# Changing a minibinder for a Staphylococcus PqqD family protein

The target is a PqqD family protein from Staphylococcus.

Target sequence: MNYIINKKFNYRKYLKSVIIENKITLNETAAFIFLYFEDTNSYEKMLEEFEKHYKVTDGFQDEVRKLFNQLVEKKYIIEAI

Starting binder: SLSDEELVEKLLRLAKEEGYDVSNVTPKILEKMRKAVRLARKHGRSEEEGREIGYAQVINILNANSGKFFYIRERELQ

Predicted structure:
Amino acid sequence: MNYIINKKFNYRKYLKSVIIENKITLNETAAFIFLYFEDTNSYEKMLEEFEKHYKVTDGFQDEVRKLFNQLVEKKYIIEAI
Amino acid sequence: SLSDEELVEKLLRLAKEEGYDVSNVTPKILEKMRKAVRLARKHGRSEEEGREIGYAQVINILNANSGKFFYIRERELQ
């Protein structure tokens, strides 16, 4: 399944953080996940690239999925055709 | 209004309450946090936004040493 940032929401980048609609603040690692979908991409490709940038430990993939699911539930990331 | 130092101390208490590991905050790390918070306050479009950006920076610095990896926070009135 492919996903993309929901373009109806404005966001800005500052100090490695992302602020969505002056309401949601994402720290560096959460911002990486969100910004990966500035172009249409898959969860699996995002996770693969995330693991190149950050050392991951056991249980880490579950935390990435939880964060990604929150962004989809809040509609900041949506399914792409 | 709080000094940058006082705000860092408040943000660290909040981080501890939220389950982040604050045990390895050395004086050097604390100074890094104070500088990050100062910049965040200058960038924020309001005092509340500056504090939220500042907290994200405190969490980023804690993650570099230990703690939870991710932070997503809706803005709340303090």

All structures here are computed, and every effect on binding is a prediction rather than a measurement.

## 1. H43Y

Q: What does H43Y do in the binder's second helix?

A: It is predicted to be helpful and becomes the baseline. His43 rests against the target's Tyr14. Tyrosine keeps that contact and also lies against the target's Arg12 and hydrogen-bonds to it, so its longer reach probably explains the gain. Elsewhere, binder Arg45 gains a hydrogen bond to target Asn22, while Gln57 loses one to the target's Leu15 backbone.

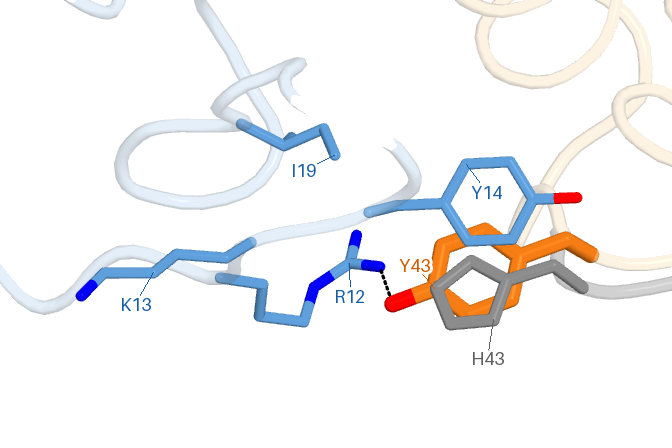
H43Y near Arg12 and Tyr14, with the old side chain gray, the new one orange and target residues blue. Only one of the repeated predictions is pictured each time, with dashes for its possible hydrogen bonds; the text goes by what most predictions agree on, which may be fewer bonds.

## 2. N60D

Q: How does N60D fare in the third helix?

A: Computed binding goes up, and Asp60 is carried forward. Both asparagine and aspartate hydrogen-bond to the target's Asn27 and the backbone of its Glu28. A charged acceptor may strengthen those bonds, but it also sits near Glu28's negative side chain, so the contacts don't settle the reason.

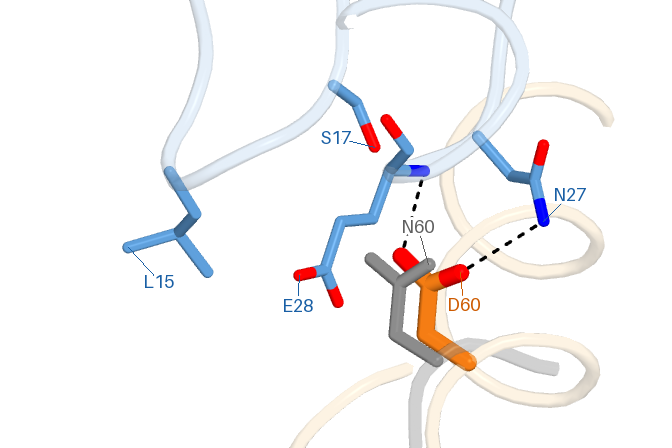
N60D beside target Asn27 and Glu28.

## 3. E52P

Q: What happens with E52P, in the same helix?

A: The candidate ranks far worse and is dropped. Glu52 only grazes the target's Thr25, yet with proline the model cannot place the binder reliably. Proline lacks the backbone NH that a helix needs, so the likely problem is the binder's own shape.

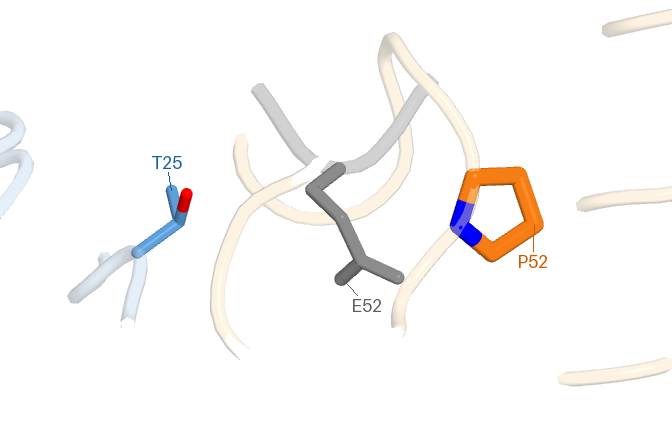
E52P near target Thr25, with the variant laid onto the earlier design's pose.

## 4. N63T

Q: Does N63T, further along that helix, make a difference?

A: It is predicted to be harmless but no real help, so the baseline stays. Asn63 just brushes the target's Asn27, and threonine finds no lasting contact, which suggests little is at stake here.

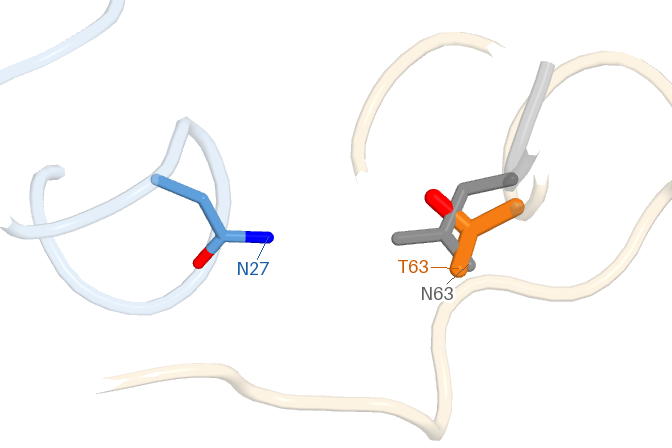
N63T near target Asn27.

## 5. F69Y+R73L

Q: What comes of F69Y+R73L, in the binder's loop and the strand that follows?

A: The pair comes out far ahead in the prediction, and both changes join the baseline. Neither Phe69 nor Arg73 holds a steady target contact just beforehand, and Tyr69 has none in this candidate. Leu73, however, lies against the target's Asn27 and pairs with it backbone to backbone.

In the starting design, binder Tyr71 fills that role, so the strand appears to have slid along the target by two residues. Leucine may suit this alignment better than charged arginine, but neither change is tested alone, so neither can take the credit.

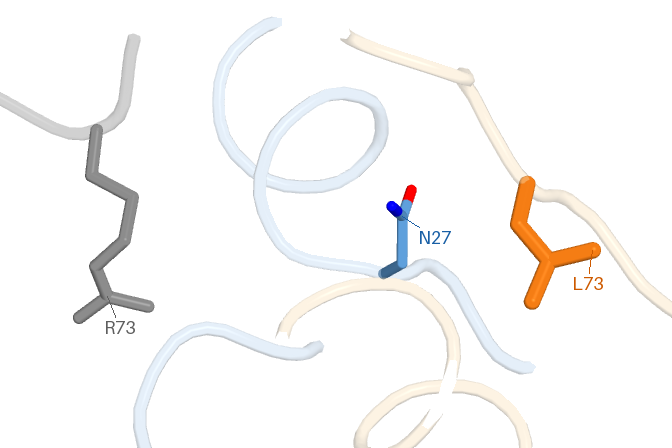
R73L at target Asn27, with the old binder laid onto the new pose.

## 6. D60N

Q: What if D60N restores the original residue in this baseline?

A: Computed binding drops sharply, and Asp60 stays. Asparagine keeps the hydrogen bonds to the target's Asn27 and Glu28 backbone, adds one to Ser17 and removes the clash of like charges. Those contacts don't explain the loss, but the preference for aspartate agrees with candidate 2.

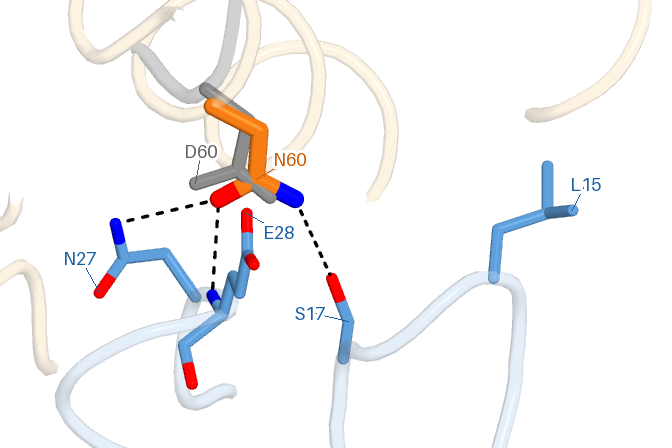
D60N among target Ser17, Asn27 and Glu28.

## 7. E74D

Q: How does E74D play out in the binder's strand?

A: It ranks worse and is set aside. Binder Glu74 stretches across the target's Ile24, Leu26 and Leu67 and forms a salt bridge with the target's Lys74. Of these, aspartate touches only Ile24. The charge is unchanged, so the shorter side chain probably fails on reach.

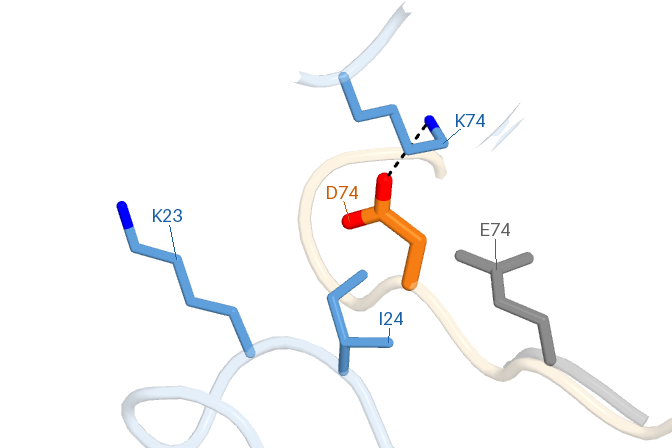
E74D near target Ile24 and Lys74, with the old binder laid onto the new pose.

## 8. R75S

Q: And R75S, at the next strand position?

A: This change is predicted to be harmful, so Arg75 remains. Arginine pairs its backbone with the target's Thr25, whereas serine keeps no steady contact, and binder Leu77 also lets go of target Asn22. Serine could make the same backbone bonds in principle, so the effect may be indirect, perhaps a looser strand.

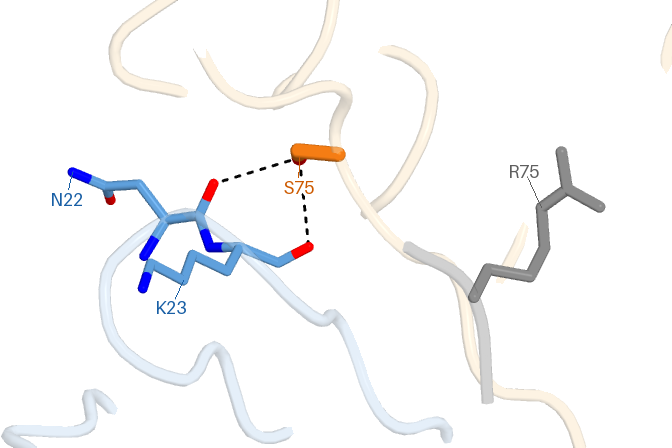
R75S near target Asn22 and Lys23, with the old binder laid onto the new pose.

## 9. D60K

Q: What does a positive charge do, with D60K?

A: The candidate falls far behind in the prediction and is discarded. Asp60 hydrogen-bonds to the target's Asn27 and Glu28 backbone, while the lysine version has no dependable pose. Lysine could complement Glu28's charge, but its long side chain cannot accept hydrogen bonds, which may matter more here.

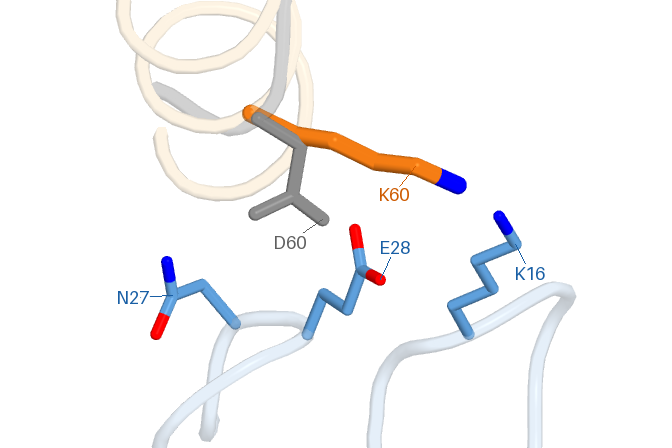
D60K near target Asn27 and Glu28, with the variant laid onto the earlier design's pose.

## 10. Q57M

Q: Where does Q57M, in the third helix, land?

A: It ranks much worse, and the baseline stands. Gln57 leans on the target's Tyr14 and hydrogen-bonds to Ser17. Methionine touches Leu15 instead, and binder Tyr43 loses its hold on target Arg12. The two side chains are similar in size, so the missing polar amide is a plausible cause.

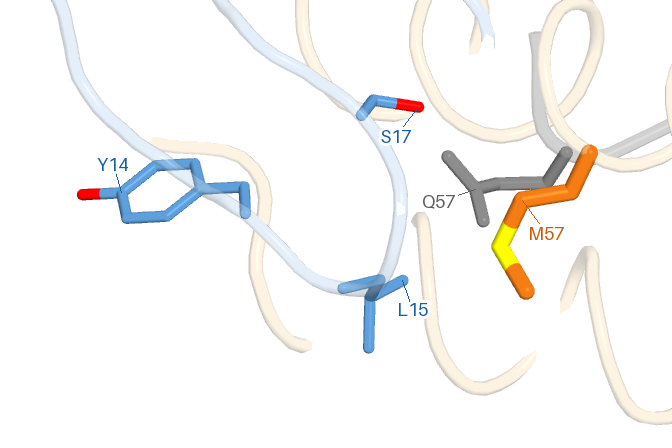
Q57M beside target Tyr14, Leu15 and Ser17.

## 11. D60N+I72F

Q: What about D60N+I72F, spanning helix and strand?

A: Together they are predicted to be very harmful, and neither is kept. Asn60 retains the hydrogen bonds to the target's Asn27 and Glu28. Binder Ile72 nestles among the target's Ala30, Ile33, Glu63, Val64 and Leu67, and phenylalanine gives up Leu67 while reaching Thr29 and Phe50. D60N alone already ranks far worse, so the loss cannot be pinned on the ring.

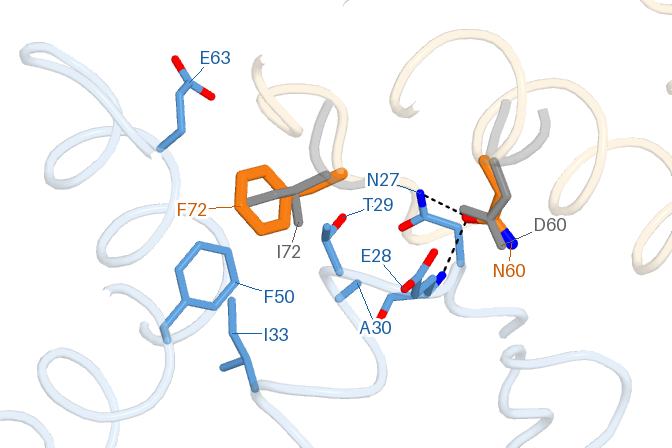
D60N+I72F with target Asn27, Glu28, Ala30, Ile33 and Phe50.

## 12. I53E

Q: How does the third helix take I53E?

A: Computed binding goes down steeply, so Ile53 stays. Isoleucine sits against the target's Tyr14 and Ile19. Glutamate keeps Tyr14 but leaves Ile19, touching Leu15 and hydrogen-bonding to Ser17. Binder Tyr43 loses target Arg12, and new backbone hydrogen bonds to Tyr14 appear. A charge on this greasy patch seems to force a rearrangement that the new bonds don't repay.

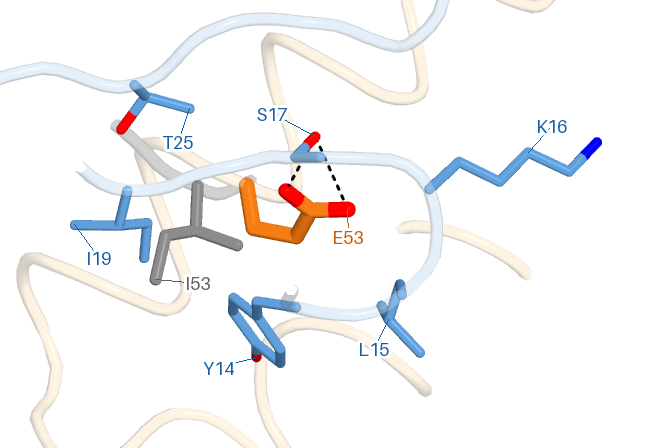
I53E among target Tyr14, Leu15, Ser17 and Ile19.

## 13. E49D

Q: What is the effect of E49D, one helical turn earlier?

A: It comes out far behind in the prediction and is not kept. Glu49 forms a salt bridge with the target's Arg12, and with aspartate no reliable pose emerges. Its shorter reach or weaker liking for helices could be responsible, though there are no contacts to check.

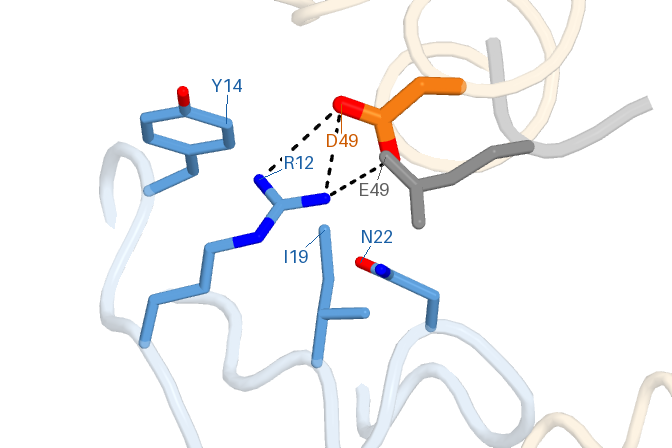
E49D near target Arg12 and Tyr14.

## 14. E74Y

Q: What happens when E74Y puts a ring on the binder's strand?

A: The candidate ranks better and becomes the baseline. Like glutamate, Tyr74 touches the target's Ile24, Leu26 and Leu67. It gives up the salt bridge to the target's Lys74 but extends to Gln70 and Leu71. Together with E74D, this suggests that covering the hydrophobic surface matters more than carrying a negative charge.

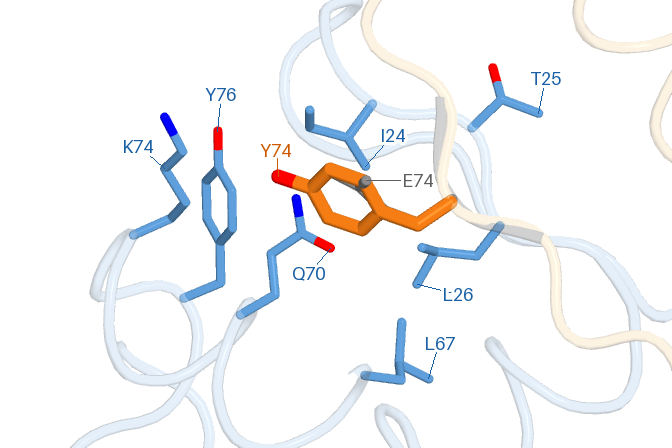
E74Y against target Ile24, Leu26, Leu67 and Gln70.

## 15. G67W

Q: Does G67W, in the binder's loop, alter the prediction?

A: Computed binding is about level, and the baseline keeps Gly67. Neither glycine nor tryptophan settles against the target, although binder Leu77 picks up target Ile24. The added bulk presumably has nothing to grip.

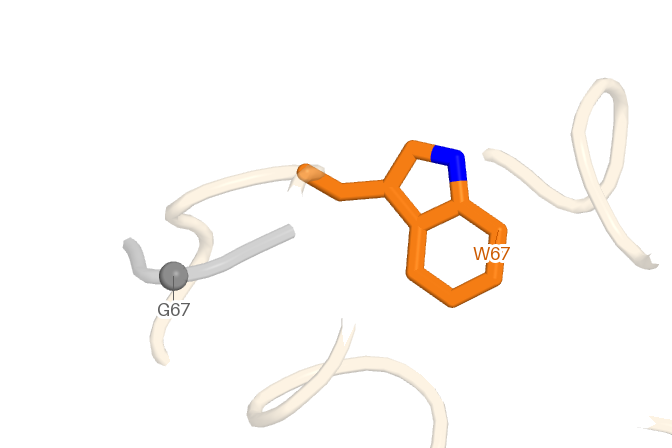
G67W, with the old binder laid onto the new pose and no target residue close enough to draw.

## 16. A56R+Q57N

Q: How do the third-helix neighbors A56R+Q57N fare?

A: They rank far worse and are dropped. In the baseline, Ala56 sits against the target's Asn27, and Gln57 meets its Tyr14 and Ser17. With both changed, the binder's placement is uncertain. Arginine may crowd the interface or asparagine may fall short, but this candidate cannot separate the two.

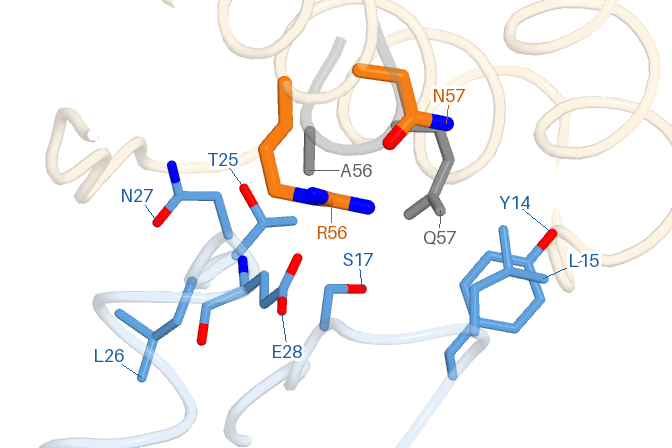
A56R+Q57N near target Tyr14, Ser17 and Asn27.

## What this target wants

The best design overall is candidate 14, carrying H43Y+N60D+F69Y+R73L+E74Y. It ranks far better than the start, and its interface is predicted with confidence.

Final binder: SLSDEELVEKLLRLAKEEGYDVSNVTPKILEKMRKAVRLARKYGRSEEEGREIGYAQVIDILNANSGKYFYILYRELQ

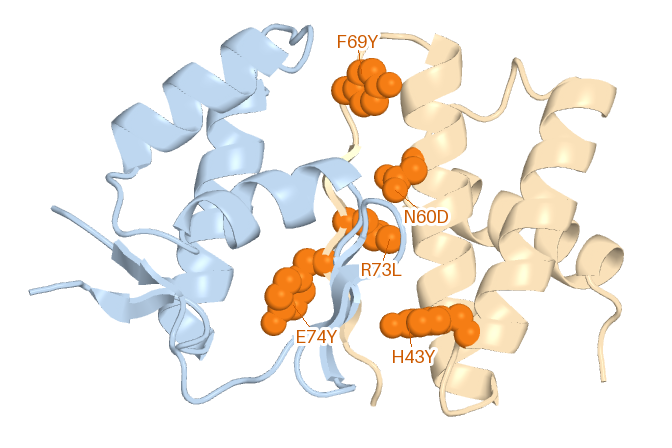
The final complex, with the target pale blue, the binder pale orange and side chains that differ from the start as orange spheres.

The predictions favor a binder strand that pairs with the target's backbone, with Leu73, Arg75 and Leu77 opposite the target's Asn27, Thr25 and Lys23. Between them, nonpolar bulk covers the target: Ile72 near Ala30, Val64 and Leu67, and a large aromatic at binder position 74 over Ile24, Leu26 and Leu71. In the final model, binder Tyr69 also touches target Thr29 and Tyr54, and Glu76 forms a salt bridge with the target's Lys74.

On the binder's helices, the predictions favor tyrosine at 43 and glutamate at 49 to engage the target's Arg12, and a hydrophobic residue at 53 against Tyr14 and Ile19. They also favor glutamine at 57 for Ser17, and aspartate at 60 for Asn27 and the Glu28 backbone, despite the nearby like charge. Keeping position 56 small looks prudent, though it is never changed alone.

The models argue against proline at binder position 52, aspartate at 49 or 74, glutamate at 53, methionine at 57, asparagine or lysine at 60, and serine at 75. The changes tried at 63 and 67, which have little or no target contact, make no clear difference.